# Mutating a minibinder against a bacterial SMI1/KNR4 family protein

Target sequence: MKPELIKRLNEFLAQNPTLKGKPASEEEIKNAESKLGVKIHDDYKEFIQLFGGAYAGLAIHAFSNGSSIGNETVIELTTRSRELFNNNNVFPEINQCYVIADDGSGNPIAISANEEILLFDYDTEEKKVLSESFEKLIEDNFSEW

Starting binder sequence: MKEIEEALEALAEELREAQEIFSDFMANPTDLEEYREFRESRREAYEAYRLAIRLMFELNRQQ

This is the structural model for those sequences.
Amino acid sequence: MKPELIKRLNEFLAQNPTLKGKPASEEEIKNAESKLGVKIHDDYKEFIQLFGGAYAGLAIHAFSNGSSIGNETVIELTTRSRELFNNNNVFPEINQCYVIADDGSGNPIAISANEEILLFDYDTEEKKVLSESFEKLIEDNFSEW
Amino acid sequence: MKEIEEALEALAEELREAQEIFSDFMANPTDLEEYREFRESRREAYEAYRLAIRLMFELNRQQ
Repeated sequence: MKPELIKRLNEFLAQNPTLKGKPASEEEIKNAESKLGVKIHDDYKEFIQLFGGAYAGLAIHAFSNGSSIGNETVIELTTRSRELFNNNNVFPEINQCYVIADDGSGNPIAISANEEILLFDYDTEEKKVLSESFEKLIEDNFSEW
Repeated sequence: MKEIEEALEALAEELREAQEIFSDFMANPTDLEEYREFRESRREAYEAYRLAIRLMFELNRQQ
């Protein structure tokens, strides 16, 4: 991720410590990749290794989240979304993604195998590309902070 | 200065309460109709949460 963006995130989270989690370990990342059958991509990996689950214009989930983020890990969010969608025979693409956030209405925001950020909008039955990368997602959501 | 600190404390408590609402809401949806029933309430709690964070940020900037 761009050093200027990391610097802004550091400054914000230092002033708001309940919005920052514990840095993710390489072991936690490898465990999640194995459990979920995905590759955890470099920008998200760097973010969670610096900040854990943290607020960056939206609440990003990892393995150890800030107390104001929520206790759900990226593993739990992904597993719940996969179970819900598979049980209802919708959005089979979720099985190749990992869920890092939601849109406020409970629709999952996920990282795909090609590093695009997808919104799975269940009410409209649309899968949308929110962003071409995790860094761009954060830039867009953290721009006013 | 003391008034700003008290306001930040109140906002931190609101964030904690909003987070409890989010956590309770996210527990164990088993089908899409049950999931839909929680959505409006979750959206309202999430918007309150985001507002509280934005207010905290603005107060911190004034220092």

All structures and effects here are computed rather than measured, with each mutant judged by comparing predicted interfaces.

## Y49N/I53Q/R54M

On binder helix 2, Tyr49 touches the target's Tyr55 and Ser68, Ile53 sits against its Leu19, Tyr55 and Trp145, and Arg54 meets its Glu144 and Trp145. What happens with polar amides at 49 and 53 and methionine at 54?

Result: Predicted affinity falls, and the starting design remains the baseline. The mutant cannot be placed reliably on the target. Lost hydrophobic contact is a plausible cause, though no single mutation can be blamed.

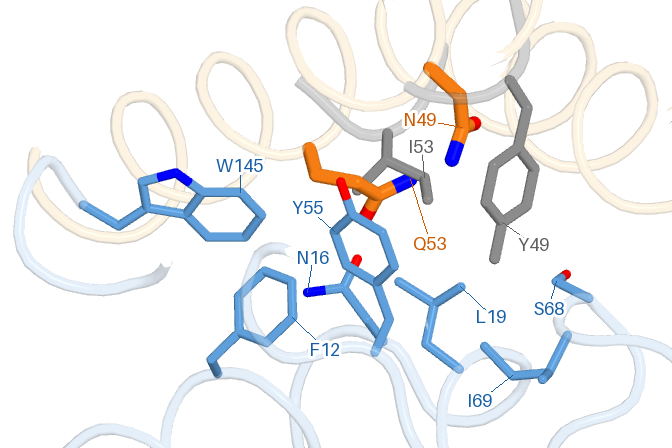
I53Q and Y49N near target Leu19, Tyr55, Ser68 and Trp145, with old side chains gray, new ones orange and target residues blue. In every panel, a dashed line is a polar contact in that particular model; the text follows the consensus of the predictions, so the two can differ.

## R39K/Y49S

Binder Arg39, on helix 2, forms a salt bridge with target Asp123 and a hydrogen bond to the target's Ser105 backbone. Can lysine stand in while serine replaces the Tyr49 ring that rests on target Tyr55?

Result: The pair is expected to hurt and is dropped. No dependable binding arrangement emerges. As in the previous mutant, position 49 loses its ring, which suggests that the ring matters.

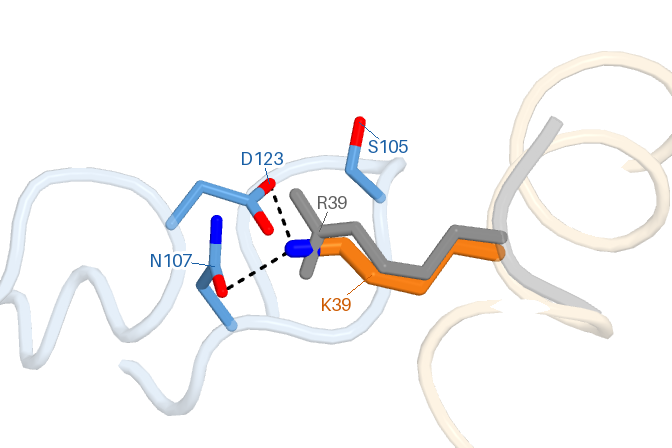
R39K beside target Ser105, Asn107 and Asp123.

## R36S/R43H/F57Y

Along binder helix 2, Arg36 has no lasting target contact, Arg43 grazes target Gly104 and Ser105, and Phe57 lies against target Phe12 and Trp145. What do serine, histidine and tyrosine do here?

Result: The set is predicted to be tolerated, without gain, so the baseline stands. Binder His43 hydrogen-bonds to target Gly104 and Ser105, and Tyr57 keeps both aromatic partners. The added bonds may only repay the cost of displacing water.

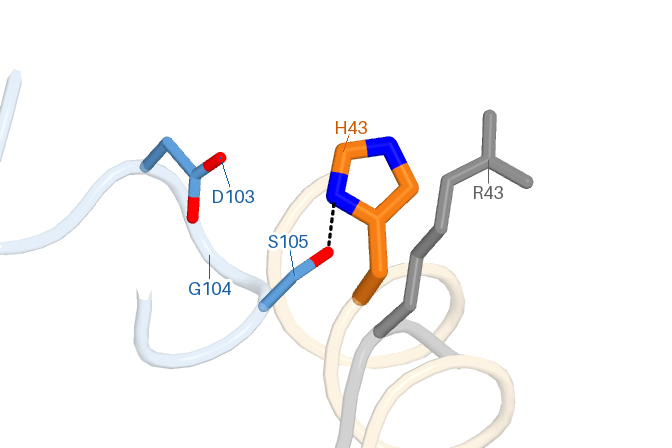
R43H beside target Asp103, Gly104 and Ser105.

## A27G/R36K/F57L

Neither Ala27, on binder helix 1, nor Arg36 holds a target contact. What if they become glycine and lysine while leucine replaces the Phe57 ring beside target Phe12 and Trp145?

Result: Predicted affinity is about level, and the baseline stays. Binder Leu57 keeps target Phe12 but loses Trp145. A new salt bridge from binder Arg50 to target Glu144 may offset that loss.

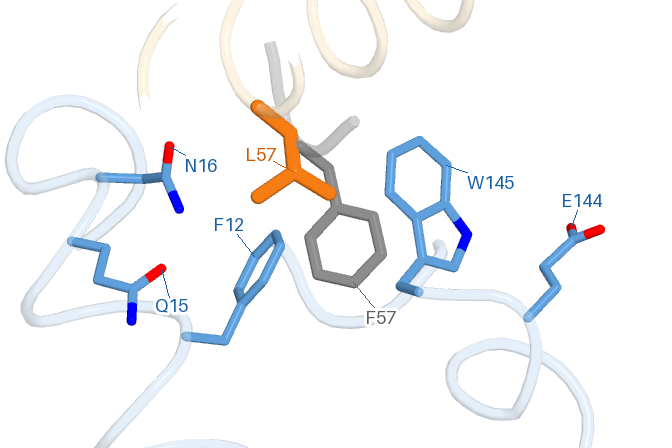
F57L near target Phe12 and Trp145.

## Y35R/N60K

Toward opposite ends of binder helix 2, Tyr35 has no regular partner and Asn60 hydrogen-bonds to target Asn16. How do two long, positive side chains fare?

Result: Predicted affinity rises, making this the new baseline. The binder shifts, with Arg35 lying against target Tyr122 and pairing with target Asp123. Binder Lys60 bonds to the target's Asn16 and Gln15 backbone. Extra reach at both ends probably helps, although the two contributions cannot be separated.

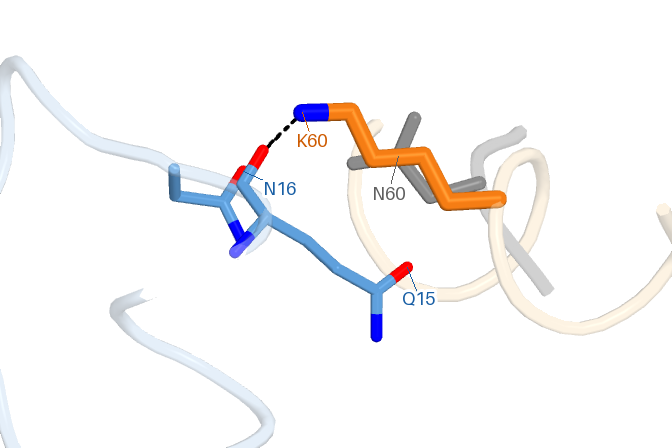
N60K beside target Gln15 and Asn16.

## Y46Q/I53Y

Binder Tyr46, midway along helix 2, covers the target's Asp103 and Gly104 and bonds to its Ala59 backbone. Binder Ile53 nestles among target Phe12, Leu19, Tyr55 and Trp145. What follows from removing a ring at 46 and adding one at 53?

Result: The predicted effect is negative, and neither mutation is kept. Gln46 bonds to the target's Gly104 backbone, while Tyr53 gains target Ser68 but loses Phe12 and Tyr55. The new hydrogen bonds seem a poor trade for the original fit.

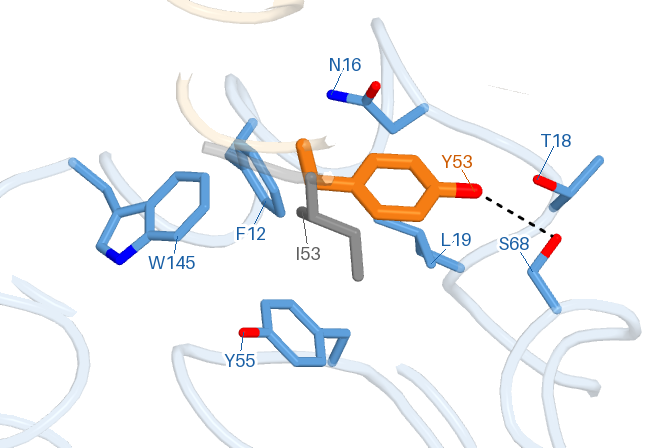
I53Y among target Phe12, Leu19, Tyr55, Ser68 and Trp145.

## E20N/R42T

Glu20, on binder helix 1, skims target Gly70 and Asn71. Arg42, on helix 2, pairs with the target's Asp102 and bonds to its Gly104 backbone. How do shorter, neutral residues compare?

Result: By the model, this mutant is less likely to bind, so it is set aside. The binder shifts, Asn20 stays peripheral, and Thr42 only brushes target Gly104 and Ser105. The missing salt bridge is the likeliest explanation.

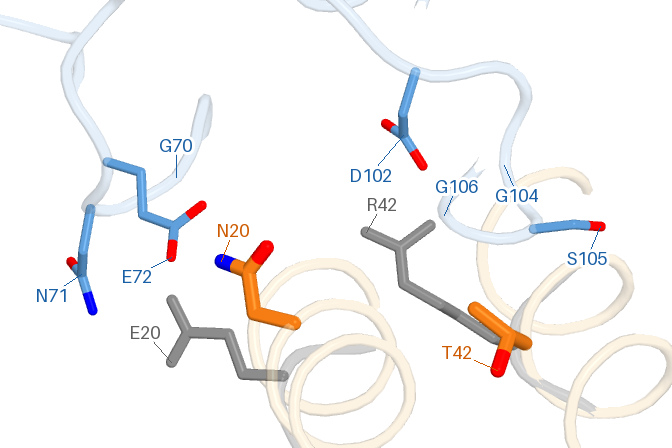
R42T and E20N with target Gly70, Asn71, Asp102 and Gly104.

## Y46K/R61K

Binder Tyr46 contacts target Ala59, Asp103 and Gly104, whereas Arg61, late in helix 2, hardly reaches target Glu144 and Trp145. What if both become lysine?

Result: Predicted affinity falls sharply, and the baseline is unchanged. The modelled complex is too uncertain to read contacts from. Since Arg61 was marginal, suspicion rests on exchanging the flat Tyr46 ring for a flexible, charged chain.

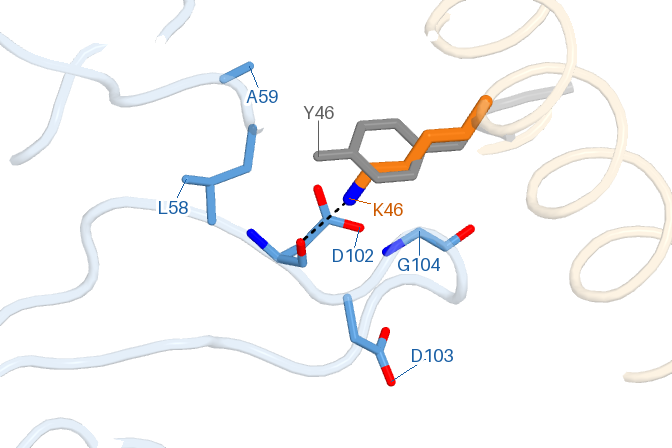
Y46K near target Ala59, Asp103 and Gly104.

## E9R/R43E/Y46W

Glu9, on binder helix 1, hydrogen-bonds to target Thr18, while binder Arg43 and Tyr46 lie along the target's Gly104 loop. What do two charge reversals and a larger ring bring?

Result: The combination is predicted to be damaging and is not kept. It yields no trustworthy placement. Binder Glu43 might be repelled by the loop's aspartates, or Trp46 might fit poorly, but neither idea is tested alone.

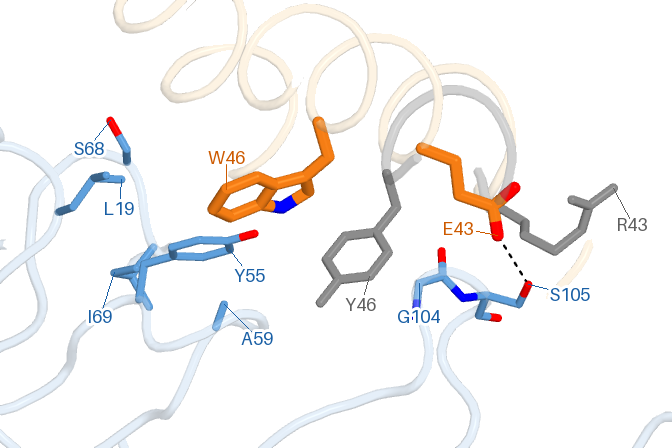
Y46W and R43E with target Ala59, Gly104 and Ser105.

## F57W

Binder Phe57 rests against target Phe12 and Trp145. What does the broader ring system of tryptophan do in its place?

Result: This mutation is expected to help and joins the baseline. Trp57 retains both aromatic partners and also reaches target Gln15. As the only change it earns the credit, probably because it covers more of this patch.

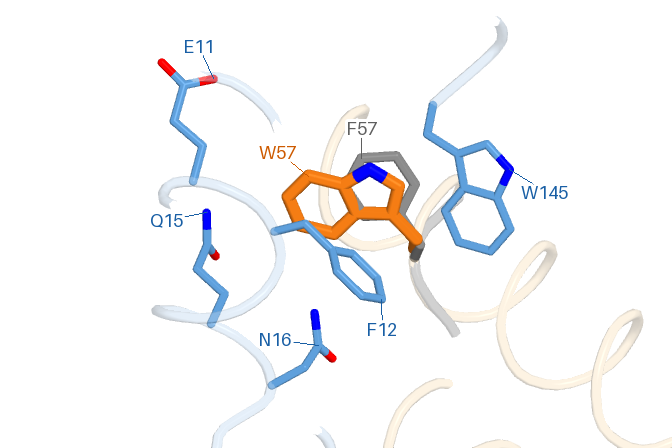
F57W among target Phe12, Gln15 and Trp145.

## R16I/R50Q/R54K

Arg16, on binder helix 1, contacts target Ser67, Ser68 and Ile69. On helix 2, Arg50 meets target Tyr55, Gly57 and Asn141, and Arg54 meets target Glu144 and Trp145. What happens when all three arginines are replaced?

Result: Predicted affinity drops, so the baseline holds. Ile16 touches target Gly70 instead, Gln50 retains only target Tyr55, and Lys54 preserves both partners. Several hydrogen bonds disappear, but the contacts do not single out a cause.

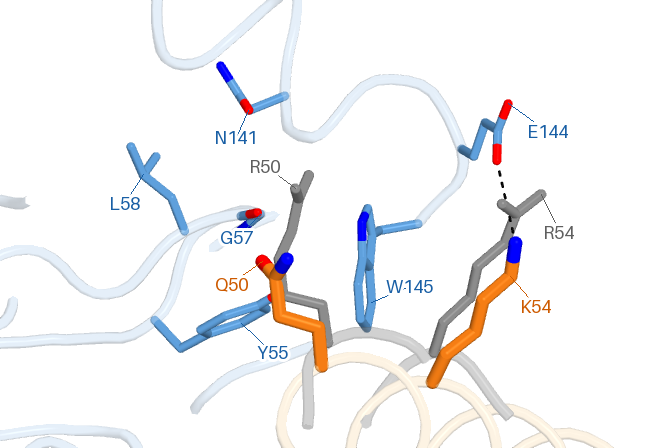
R50Q and R54K near target Tyr55, Gly57, Asn141, Glu144 and Trp145.

## E17L/R42K

Glu17, on binder helix 1, has no stable partner, while binder Arg42 engages target Asp102 and Gly104. What is the effect of leucine at 17 and a different positive residue at 42?

Result: The predicted effect is negative, and the pair is discarded. Leu17 stays off the target, and Lys42 keeps both the salt bridge and the backbone hydrogen bond. Binder Glu13 and Arg43 lose contacts with target Ser68 and Ser105, respectively, so the cost may be indirect.

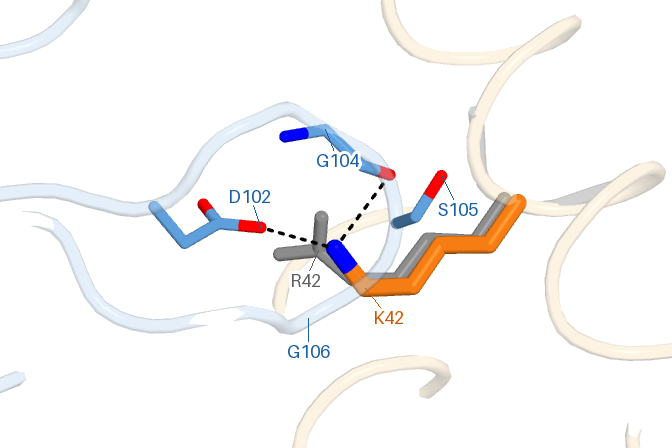
R42K beside target Asp102, Gly104 and Ser105.

## P29T/R39K/R50E

Pro29 sits in a binder loop without a target partner. Binder Arg39 bonds to target Ser105, Asn107 and Asp123, and Arg50 contacts target Tyr55, Gly57 and Asn141. How do threonine, lysine and a charge reversal fare?

Result: Together they are predicted to be advantageous and enter the baseline. Thr29 stays free, Lys39 keeps the salt bridge to target Asp123, and Glu50 makes only glancing contact. On helix 1, Glu9, Glu13 and Arg16 gain contacts with target Thr18, Ser67 and His61, respectively. The mutated residues mostly lose contacts, so their own interactions do not explain the gain.

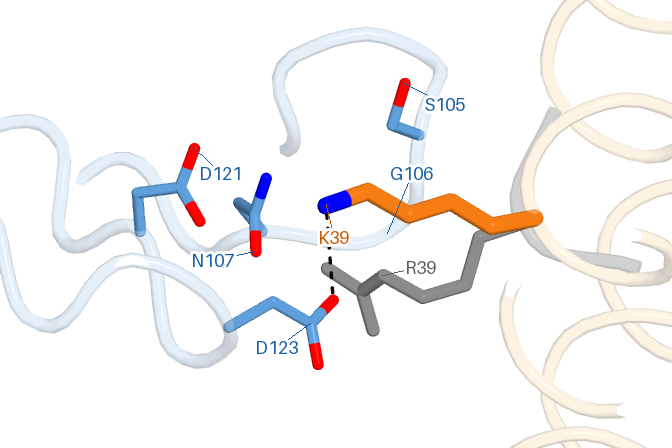
R39K near target Ser105, Asn107 and Asp123.

## S23T/E50P/R54Q

Ser23, on binder helix 1, lightly touches target Gly106. Binder Glu50 skirts target Tyr55 and Gly57, and Arg54 leans on target Trp145. What comes of threonine, proline and glutamine at these positions?

Result: The mutant is far less likely to bind, by the model, and is dropped. Pro50 and Gln54 both touch target Trp145, but helix 1 loses its recently gained contacts. Proline lacks the backbone hydrogen that helical bonding needs, so it may distort helix 2.

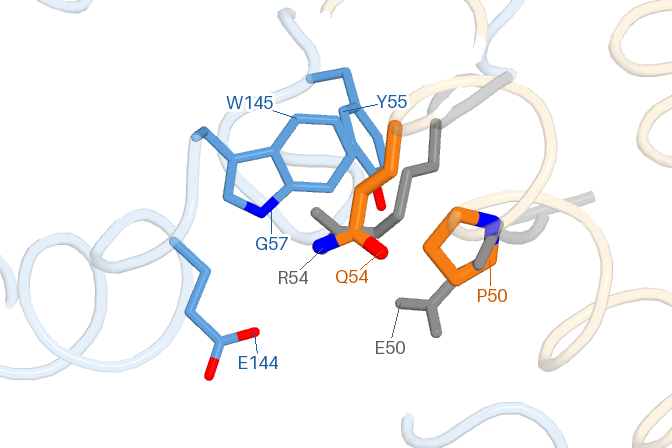
R54Q and E50P with target Tyr55, Gly57, Glu144 and Trp145.

## E9K/S23K/Y49L

Binder Glu9 rests on target Thr18, and Ser23 lies near target Gly106. Binder Tyr49 contacts the target's Tyr55 and bonds to its Ser68 backbone. What if the first two become lysine and the third leucine?

Result: The predicted effect is strongly negative, leaving the baseline in place. Lys23 pairs with target Glu72, but Lys9 loses its contact and Leu49 scarcely reaches target Ser68. Every replacement of Tyr49 accompanies a predicted loss, suggesting that its ring and hydroxyl suit this site, though it never changes alone.

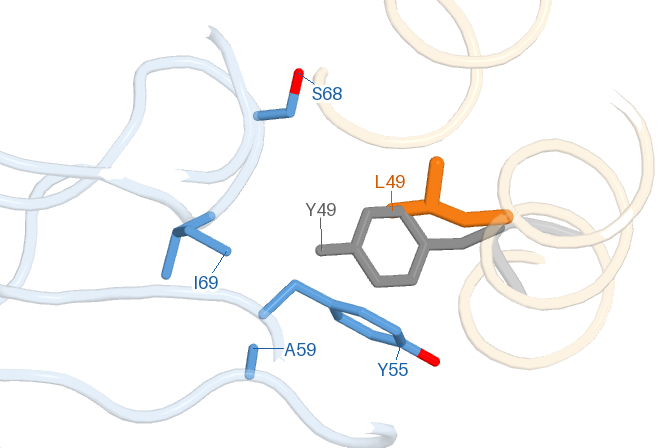
Y49L near target Tyr55 and Ser68.

## E13T/R35H/W57L

Binder Glu13 touches target Ser67, Arg35 engages target Tyr122 and Asp123, and Trp57 spans target Phe12, Gln15 and Trp145. How does the binder respond to a smaller residue at each site?

Result: These mutations are expected to hurt badly, and none is retained. Thr13 bonds to target Ser68, but His35 loses the salt bridge and Leu57 loses target Gln15. Binder Tyr49 and Ile53 also shed hydrophobic contacts. Leucine at 57 was tolerated in an earlier mutant, so the large drop may reflect several losses together.

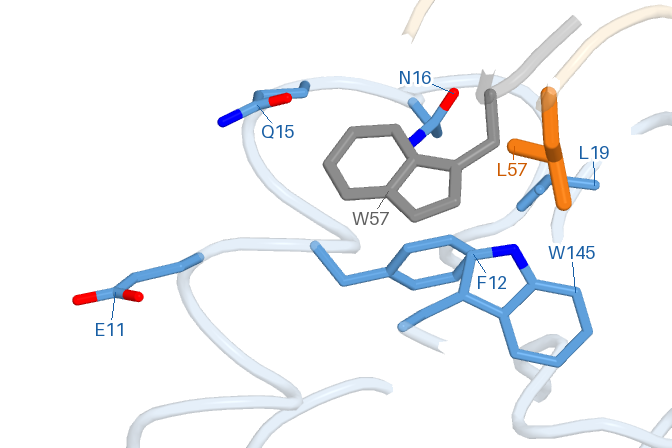
W57L among target Phe12, Gln15 and Trp145.

## R16A/D24R/R42K

Binder Arg16 now contacts target His61, Ser68 and Ile69, and both it and binder Arg42 pair with target Asp102. Asp24, on binder helix 1, has no consistent partner. What happens with alanine at 16, arginine at 24 and lysine at 42?

Result: Predicted affinity rises, and all three pass into the baseline. Ala16 sits against target Ser68, Arg24 just reaches target Glu72 and Arg80, and Lys42 keeps the salt bridge. Binder Glu20 and Ala27 gain contacts with target Glu72 and Arg80, respectively, so helix 1 may settle more snugly. R42K was earlier part of a predicted loss, so its effect may depend on the surrounding residues.

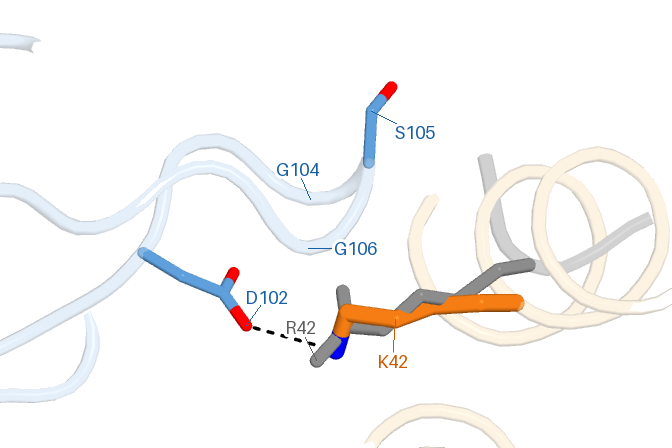
R42K with target Asp102, Gly104, Ser105 and Gly106.

## E17L/L51A

Neither Glu17, on binder helix 1, nor Leu51, on helix 2, makes a persistent target contact. Does changing them to leucine and alanine matter?

Result: The predicted effect is roughly neutral, and the baseline is retained. Leu17 only grazes target Asn71, and Ala51 stays clear. Both probably lie too far outside the interface to matter much here.

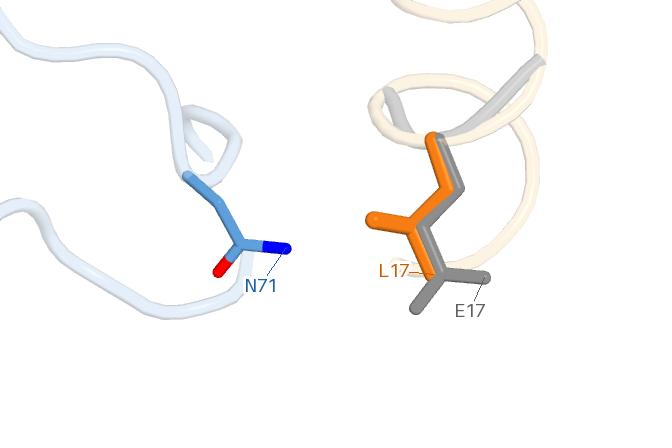
E17L beside target Asn71.

## The best design: R16A/D24R/P29T/Y35R/R39K/R42K/R50E/F57W/N60K

The last baseline is the best design overall, with a confidently modelled interface and a predicted affinity far above that of the start.

Final binder sequence: MKEIEEALEALAEELAEAQEIFSRFMANTTDLEERREFKESKREAYEAYELAIRLMWELKRQQ

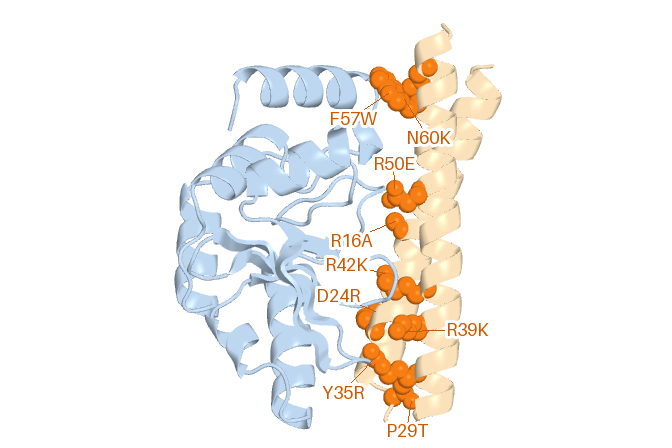
The whole final complex, with the target pale blue, the binder pale orange and side chains that differ from the start as orange spheres.

## What this target wants from a binder

The predictions favor a hydrophobic face on binder helix 2. Tyr49 and Ile53 share target Tyr55, and Ile53 also reaches target Leu19 and Trp145. Binder Tyr46 covers target Gly104, where the absence of a side chain leaves room for a ring. Tryptophan at 57, against target Phe12, Gln15 and Trp145, is the only gain traced to a single mutation.

Around this face, they favor long, positive side chains: binder Arg35 and Lys39 for target Asp123, lysine or arginine at 42 for target Asp102, depending on context, and Lys60 to hydrogen-bond with target Gln15 and Asn16. Binder helix 1 adds support, with Glu9 at target Thr18, a small Ala16 against target Ser68, and Glu20 bonding to the backbone of target Asn71 and Glu72.

The predictions disfavor replacing binder Tyr46, Tyr49 or Ile53, removing the positive charge at 35 or 42, and placing proline within helix 2. These warnings come from mutants with several changes, so each position's share remains an inference.